# Shaping a minibinder against a ToxN/AbiQ family toxin

The target is a ToxN/AbiQ family toxin from a type III toxin-antitoxin system of Lactococcus lactis.

Target sequence: MDLYQAKDDYLTALKKYDSRVLVNYHGKILRPYYFLKTEIEGQQYAIPFPSPKANVRFNPFTQIYINGKDQKQGRLFLLNMIPFESQAFHKIEFKKIANDIGFKYATLLDEQKDAILKQQNIIQRKALNIYKARYNKNHYKYEMLQKNACDFKGLAQISKQYIQGNNKKNKNHLFSKQKMKVGKTWLLI

Starting binder sequence: NPSPMTMAEFQDVIYRFFQRAAAKRGSSSSKLNSDDDFERAFENLSDDEFSQLLKELRELMRQ

Structure prediction before any mutation:
């Protein structure tokens, strides 16, 4: 199971359609995503990791703790999931994270990955339930979801347009070959 | 994080890990006396070996 980061131009294209799409963090760290193995109506989705300062009450319908043994590791916010396409994302290379950001963050992210792996079926089921409820006018959460959840179906259309325009110029595999640096990263622990 | 690892402690943990990884591959690790030696040792770790290093560091950084 791998974690991913979204390309800035992809997020820009999605956000023009839906302002609820999250942007990358400011600074060196790009927002990680967990992608769902199972398609929902023919589309795979990716769930963003939270902002470092999540100030929202826990909602078990829309959120999952990344690590139940250490809830400070944050929660997955399924309301903001976006279409996953391998051409629109970069696979996270953990040696590069350790080199560019620091071993403390790389270690945290690896632990979060392991904790998510143990919950894949629960995450998949919850994502499907939110997707169905988002478009069901009779669902008791419909109005909250209409206001707060991304328009998953509309975003899927924007995603397909992005991929069609980008297929001839995709360079995702070249980014994973960058040489990792050593030095100041060791000082950030 | 009230008692963060010192730079020397951090480097020592990593150096010992590089030596153990090289031994498992059946090779003698070079002494890590320079930044270039360290960089080569780091680059030579497989993704699986690096994941194991992160798991060891996880336990140390929680103490």
């Amino acid at each position: 199971m791998d974690l991913y980061q979204a390309k800035d131009d992809y997020l820009t294209a999605l956000k023009k359609y839906d302002s609820r799409v999250l942007v990358n963090y400011h600074g060196k760290i790009l927002r990680p995503y967990y992608f769902l193995k199972t398609e929902i109506e023919g589309q795979q989705y990716a769930i963003p990791f939270p902002s470092p300062k999540a100030n929202v009450r826990f909602n078990p319908f829309t959120q999952i703790y990344i690590n139940g043994k250490d809830q400070k590791q944050g929660r997955l916010f399924l309301l903001n999931m976006i279409p996953f396409e391998s051409q629109a994302f970069h696979k996270i290379e953990f040696k590069k994270i350790a080199n560019d950001i620091g071993f403390k963050y790389a270690t945290l992210l690896d632990e979060q990955k392991d904790a998510i792996l143990k919950q894949q079926n629960i995450i998949q089921r919850k994502a499907l339930n939110i997707y169905k409820a988002r478009y069901n006018k009779n669902h008791y959460k419909y109005e909250m979801l209409q206001k707060n959840a991304c328009d998953f179906k509309g975003l899927a259309q924007i995603s397909k347009q992005y991929i069609q325009g980008n297929n001839k110029k995709n360079k995702n595999h070249l980014f994973s070959k960058q040489k990792m640096k050593v030095g100041k990263t060791w000082l950030l622990i | 994080n009230p008692s963060p690892m010192t730079m020397a402690e951090f480097q020592d943990v990593i150096y010992r890990f590089f030596q153990r990884a090289a031994a498992k591959r059946g090779s003698s690790s070079s002494k890590l006396n320079s930044d270039d030696d360290f960089e080569r040792a780091f680059e030579n770790l497989s993704d699986d070996e690096f994941s194991q290093l992160l798991k060891e560091l996880r336990e140390l950084m929680r103490q």

The binder has 63 residues and three helices; every residue numbered above 63 here belongs to the target. At the start, binder Phe10, Ile14, Phe42, Phe50 and Leu57 gather around target Phe103, on a helical surface that includes Phe94 and Ala106. The backbone of binder residues 42, 43 and 45 hydrogen-bonds to target Lys95. Binder Lys55, Arg58 and Arg62 pair with an acidic patch formed by Asp110, Glu111 and Asp114.

All structures and effects on binding described here come from computation, and none from experiment. Each variant is compared with the template, meaning the best design so far.

## 1. Positions 1, 14 and 62

What happens when p.Asn1Ser, p.Ile14Asn and p.Arg62Leu are made together? The variant ranks worse, and no reliable bound arrangement emerges. In the template, Ile14 rests on target Phe103 and Arg62 pairs with Glu111, while Asn1 has no lasting contact. Polar asparagine may suit the aromatic ring poorly, and leucine cannot form a salt bridge, but the effects cannot be separated.

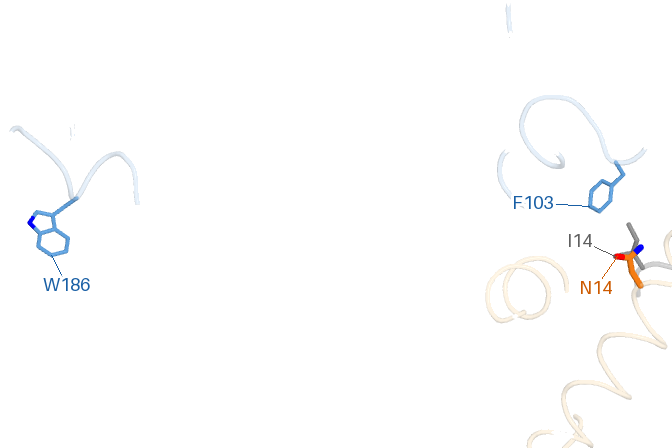
The p.Ile14Asn edit beside target Phe103 and Trp186, with the old side chain gray, the new one orange and target residues blue. Throughout, dashed lines are the polar contacts of just the one model drawn; the text goes by what most predictions agree on, which may be fewer bonds.

## 2. Position 57

How does p.Leu57His fare in the third helix? It is predicted to be deleterious. Leu57 lies against target Phe103, and with histidine the binder has no dependable placement. A polar ring probably fits this hydrophobic cluster less well than leucine.

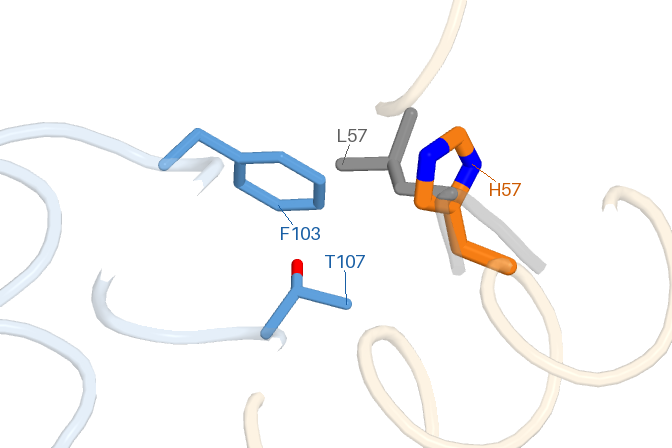
The p.Leu57His edit with target Phe103 and Thr107.

## 3. Positions 13 and 38

What do p.Val13Ala and p.Phe38Arg do as a pair? The predicted effect is strongly positive, and both edits enter the template. Neither original residue touches the target consistently, nor does Ala13. Arg38, however, lies against Trp186 and Leu187 in a target loop, and arginine's long chain and flat charged tip suit an aromatic neighbor.

The first helix reaches this loop too: Met7 meets Ile189, Tyr15 meets Trp186, and Gln11 hydrogen-bonds to the backbone of Leu187. Although Met61 leaves target Lys104, the broader interface plausibly explains the gain, which neither edit can claim alone.

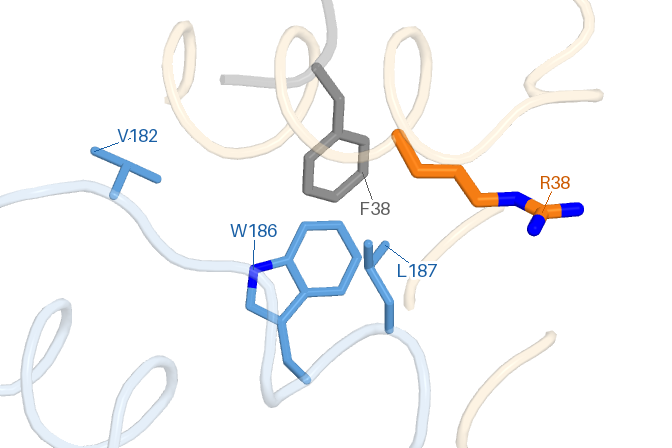
The p.Phe38Arg edit with target Val182, Trp186 and Leu187.

## 4. Positions 42 and 55

Where do p.Phe42Tyr and p.Lys55Asn leave the design? It ranks far worse, with no trustworthy model of the complex. Template Phe42 nestles among target Lys95, Asn99, Phe103 and Trp186, whereas Lys55 only grazes Asp110. An added hydroxyl in that crowded spot is the likelier cause, though the lost positive charge may also matter.

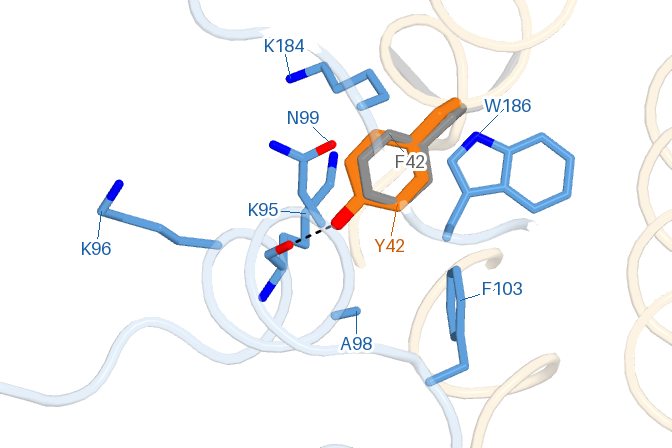
The p.Phe42Tyr edit among target residues including Lys95, Asn99, Phe103 and Trp186.

## 5. Positions 42 and 43

And p.Phe42Met with p.Glu43Val? The predicted effect is negative. Of phenylalanine's four partners, Met42 keeps only Phe103, and both edited positions lose their backbone hydrogen bonds to target Lys95. Binder Asp47 picks up a salt bridge to that lysine, but Met7, Phe10 and Gln11 lose contacts with the target loop. A flexible chain may brace this region less well than a ring, although Val43 could share the blame.

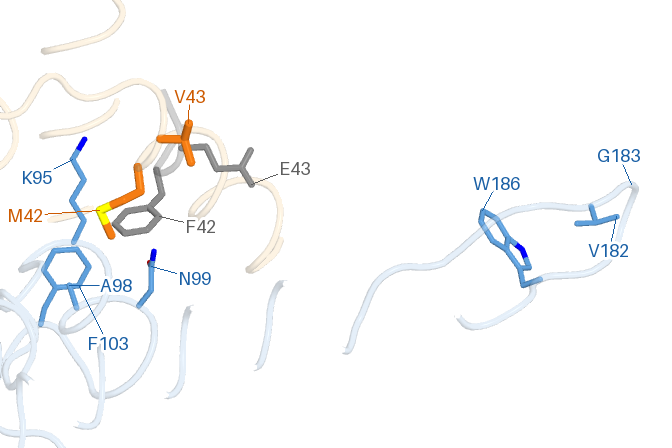
The p.Phe42Met and p.Glu43Val edits near target Lys95, Asn99, Phe103 and Trp186.

## 6. Position 7

What does p.Met7Asp bring to the first helix? It is predicted to be beneficial and is carried forward. Methionine's contact with target Ile189 gives way to a salt bridge between aspartate and Lys104. This charge pairing appears to outweigh the packing surrendered, which also includes Arg38 on Leu187 and Glu39 on Lys184.

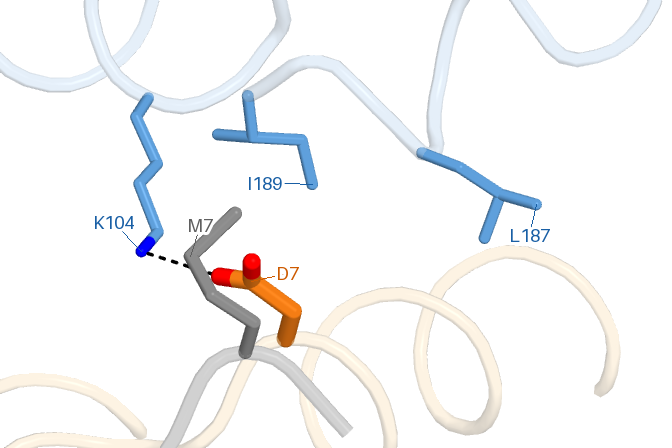
The p.Met7Asp edit with target Lys104, Leu187 and Ile189.

## 7. Position 11

How does the template respond to p.Gln11Glu? The variant ranks far worse. Gln11 only brushes target Leu187, while Glu11 and Asp7 now both press against it. Meanwhile Phe10 leaves Ile189, and residues 42 and 43 lose their hydrogen bonds to Lys95. A negative charge beside a hydrophobic loop may unsettle the wider interface.

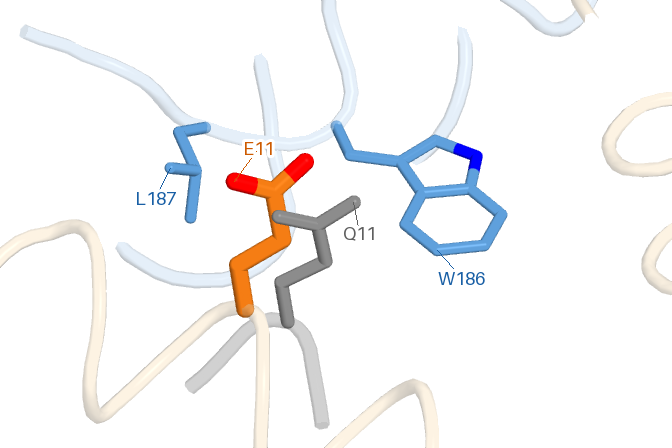
The p.Gln11Glu edit with target Trp186 and Leu187.

## 8. Positions 11, 39 and 50

What if p.Gln11Glu is joined by p.Glu39Tyr and p.Phe50Met? The combination is predicted to be neutral, so the template stands. Residue 11 still just skims target Leu187. Tyr39 adds faint contacts with Asn99 and Trp186 to the one glutamate makes with Lys181. Met50 keeps Phe94, Lys95 and Phe103 but loses Ala98, and Lys55 gains a salt bridge to Asp110. The companion edits seem to offset the cost of Glu11.

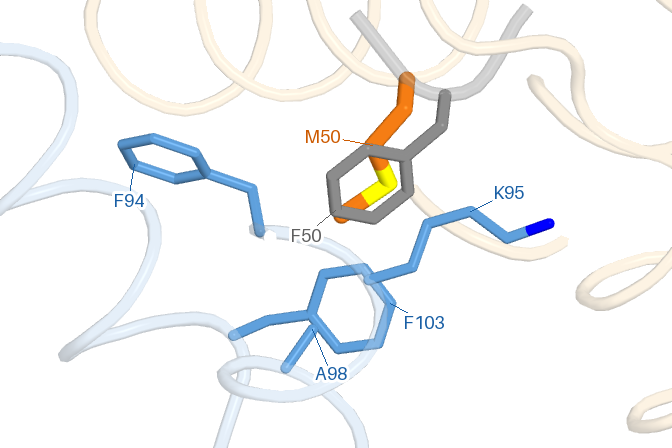
The p.Phe50Met edit with target Phe94, Lys95, Ala98 and Phe103.

## 9. Position 39

What does p.Glu39Tyr do by itself? Its predicted effect is strongly negative. A glancing contact with target Lys181 becomes an equally faint one with Asn99, and the binder shifts. Lys55 gains its bridge to Asp110, but Phe10 leaves Ile189, Phe42 loses its hydrogen bond to Lys95, and Arg58 stops packing against Asp110. The bulky ring apparently finds no good seat in this background.

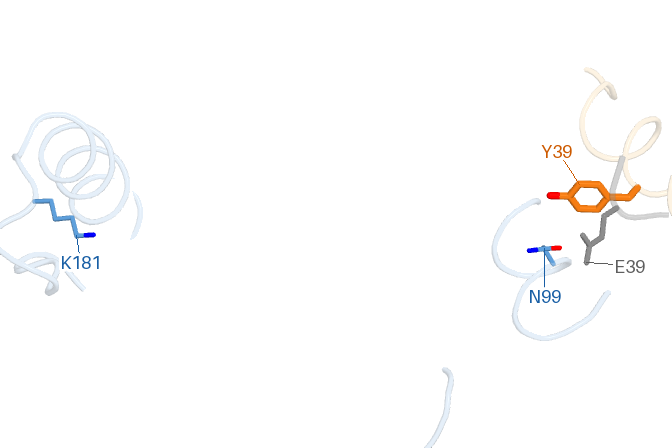
The p.Glu39Tyr edit with target Asn99 and Lys181.

## 10. Position 54

What follows from p.Leu54Thr? It is predicted to be highly deleterious. Leu54 spans target Phe94, Ala106 and Asp110, and the threonine variant has no convincing bound position. Shorter and more polar, threonine probably leaves this space underfilled.

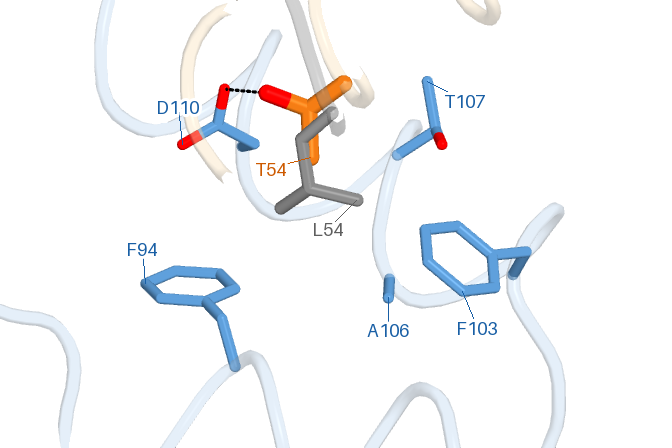
The p.Leu54Thr edit with target Phe94, Phe103, Ala106, Thr107 and Asp110.

## 11. Position 10

How much difference does p.Phe10Tyr make? The variant ranks far worse. Phe10 links target Phe103 and Lys104 to Ile189 in the loop, and with tyrosine the complex cannot be modelled reliably. The hydroxyl may lack either room or a hydrogen-bonding partner.

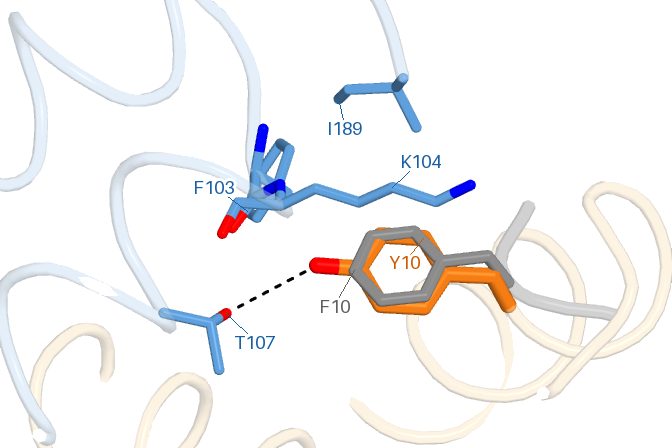
The p.Phe10Tyr edit with target Phe103, Lys104, Thr107 and Ile189.

## 12. Position 42

What comes of p.Phe42Arg? The predicted effect is large and negative. Arginine keeps target Phe103 but loses Lys95 and Asn99, and the binder moves. Asp47 again pairs with Lys95, while the backbone bonds from residues 42 and 43 disappear, as does Phe10's contact with Ile189. Charge repulsion may contribute, but all three replacements tried here rank worse, suggesting a preference for phenylalanine's flat, nonpolar ring.

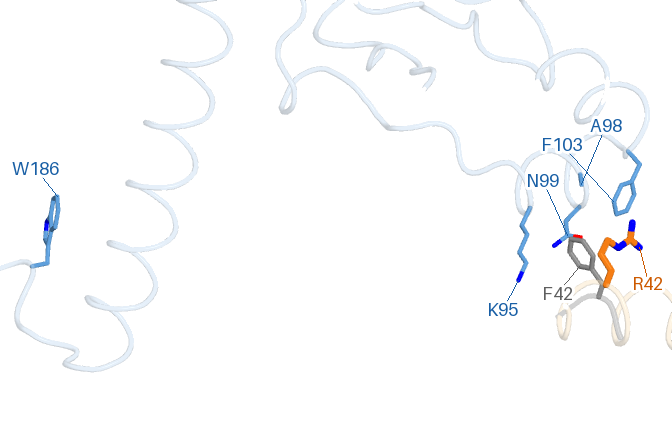
The p.Phe42Arg edit with target Lys95, Ala98, Asn99, Phe103 and Trp186.

## 13. Positions 11 and 48

How does p.Gln11Glu behave alongside p.Asp48Ala? The variant ranks worse. Residue 48 makes no lasting target contact in either form. Glu11 gives up glutamine's light touch on Leu187, and Phe10 again parts from Ile189. That loss accompanies both lower-ranking Glu11 variants, hinting that the charge can disturb packing on the loop.

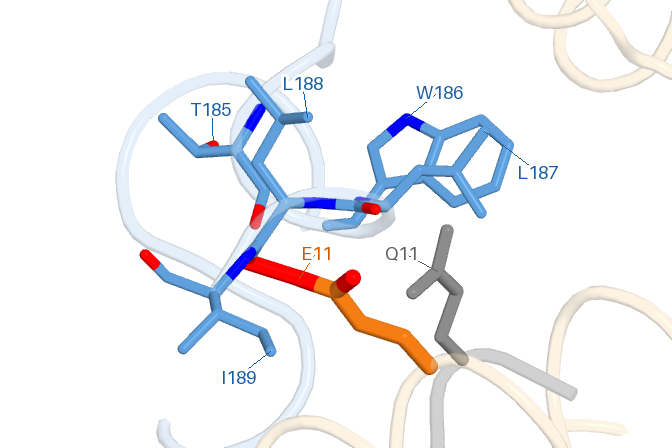
The p.Gln11Glu edit beside the target loop from Thr185 to Ile189.

## 14. Positions 31, 39 and 50

What is the result of combining p.Lys31Val, p.Glu39Tyr and p.Phe50Met? The set is predicted to be beneficial, and all three edits join the template. Loop residue 31 stays off the target. Where Glu39 hardly reaches Lys181, Tyr39 hydrogen-bonds to Asn99 and lies against Lys184, Thr185 and Leu187. Met50 retains Lys95 and Phe103 while releasing Phe94 and Ala98. Phe42 gains Leu187 and Lys55 bridges to Asp110, although Arg58 loses packing on Thr107 and Asp110.

Tyr39 ranks far worse alone, yet does no net harm in either variant containing Met50. Flexible methionine may let the tyrosine settle, but no variant tests that pair by itself.

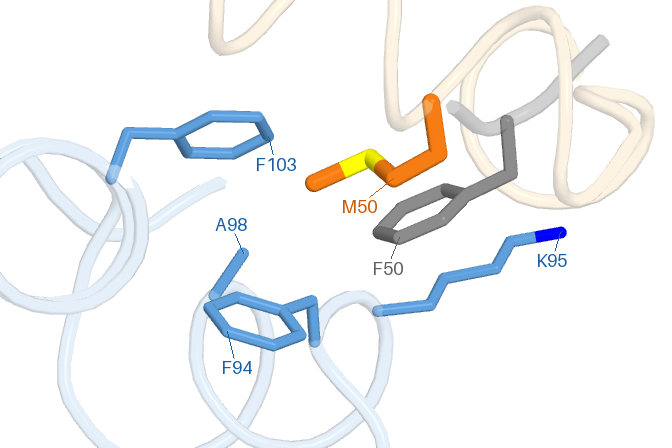
The p.Phe50Met edit with target Phe94, Lys95, Ala98 and Phe103.

## 15. Positions 29 and 55

What about p.Ser29Asn with p.Lys55Arg? The predicted effect is negative. Neither residue at loop position 29 engages the target. Lys55 bridges both Asp110 and Asp114, whereas arginine holds only Asp114. Tyr39 trades Asn99, Lys184 and Leu187 for Val182, while Phe18 and Arg38 meet Trp186. The lost bridge or the rearrangement could matter, but the contacts do not single out a cause.

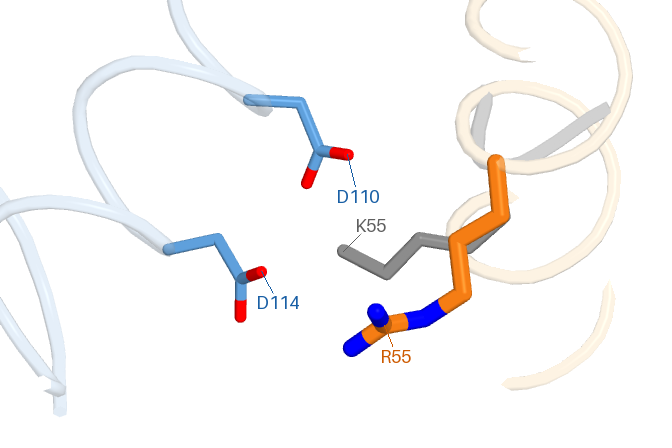
The p.Lys55Arg edit with target Asp110 and Asp114.

## 16. Position 36

Does p.Asp36Ser change the picture? It is predicted to be neutral and is not kept. Asp36 rests against target Thr185, which the smaller serine only just reaches. This contact appears to contribute little.

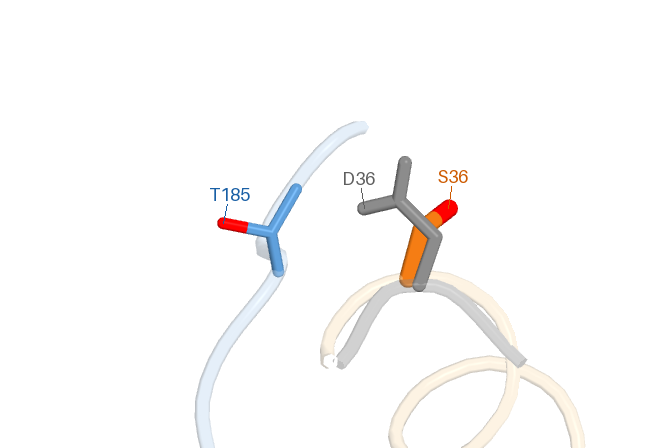
The p.Asp36Ser edit with target Thr185.

## 17. Positions 36 and 39

How do p.Asp36Glu and p.Tyr39Leu compare with the template? Together they rank far worse. Glu36 loses target Thr185, and Leu39 touches only Trp186, giving up tyrosine's hydrogen bond and its other loop contacts. Arg58 regains packing on Thr107 and Asp110, but Lys55 loses its bridge to Asp110. Since position 36 tolerates serine, the missing tyrosine is the stronger suspect, though it is not isolated.

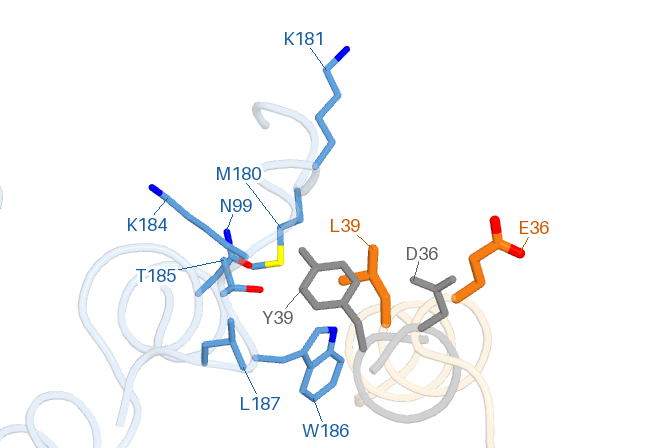
The p.Tyr39Leu and p.Asp36Glu edits near target Asn99, Lys184, Thr185, Trp186 and Leu187.

## 18. Positions 18, 36 and 55

What do p.Phe18Leu, p.Asp36Ala and p.Lys55Arg add up to? The variant ranks about the same, leaving the template unchanged. Residue 18 exchanges packing on target Leu187 for a slight touch on Trp186, Ala36 loses Thr185, and Arg55 merely brushes Asp110 with no salt bridge. Tyr39 again loses Asn99, Lys184 and Leu187, but Gln11, Ile14 and Tyr15 close in on Leu187. This new packing may compensate, so neither the Lys55 bridges nor those Tyr39 contacts look indispensable.

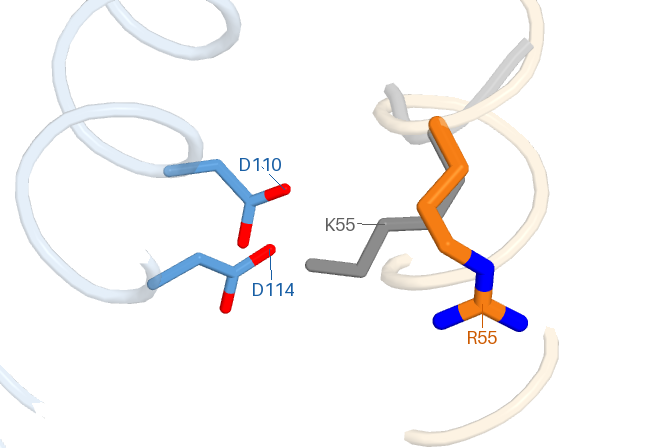
The p.Lys55Arg edit with target Asp110 and Asp114.

## The best design and what the target favors

Variant 14 is the best overall. It carries p.Met7Asp, p.Val13Ala, p.Lys31Val, p.Phe38Arg, p.Glu39Tyr and p.Phe50Met, ranks far better than the start, and has a confidently predicted interface.

Final binder sequence: NPSPMTDAEFQDAIYRFFQRAAAKRGSSSSVLNSDDDRYRAFENLSDDEMSQLLKELRELMRQ

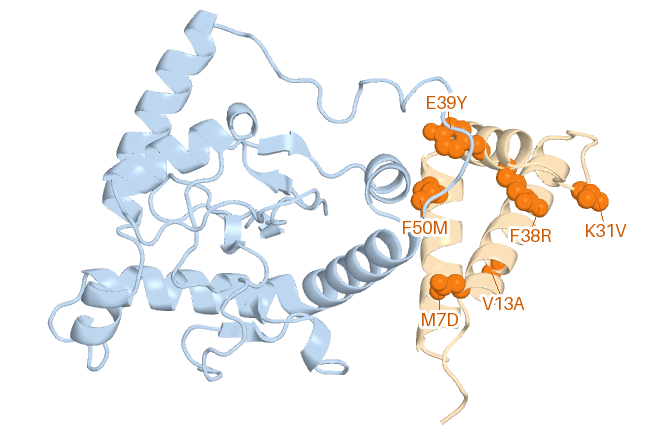
The final complex, with the target pale blue, the binder pale orange and side chains that differ from the start as orange spheres.

The predictions favor a hydrophobic center around target Phe103, built from binder Phe10, Ile14, Phe42, Met50, Leu53 and Leu57, with Leu54 covering Phe94 and Ala106. The backbone at binder positions 42, 43 and 45 should stay within hydrogen-bonding reach of target Lys95.

Around that center they favor complementary charges: aspartate at position 7 for target Lys104, and Lys55 and Arg58 for Asp110 and Asp114. They also favor reaching the target loop from Lys184 to Ile189, here through Phe10, Gln11, Phe18 and Tyr39, with the tyrosine also bonding to Asn99. That loop contact first appears with Ala13 and Arg38, although neither holds the target in the final model.

The predictions argue against polar replacements at positions 10, 42, 54 and 57, even a single added hydroxyl on Phe10. They also discourage glutamate at position 11, and tyrosine at position 39 without accompanying edits such as Met50.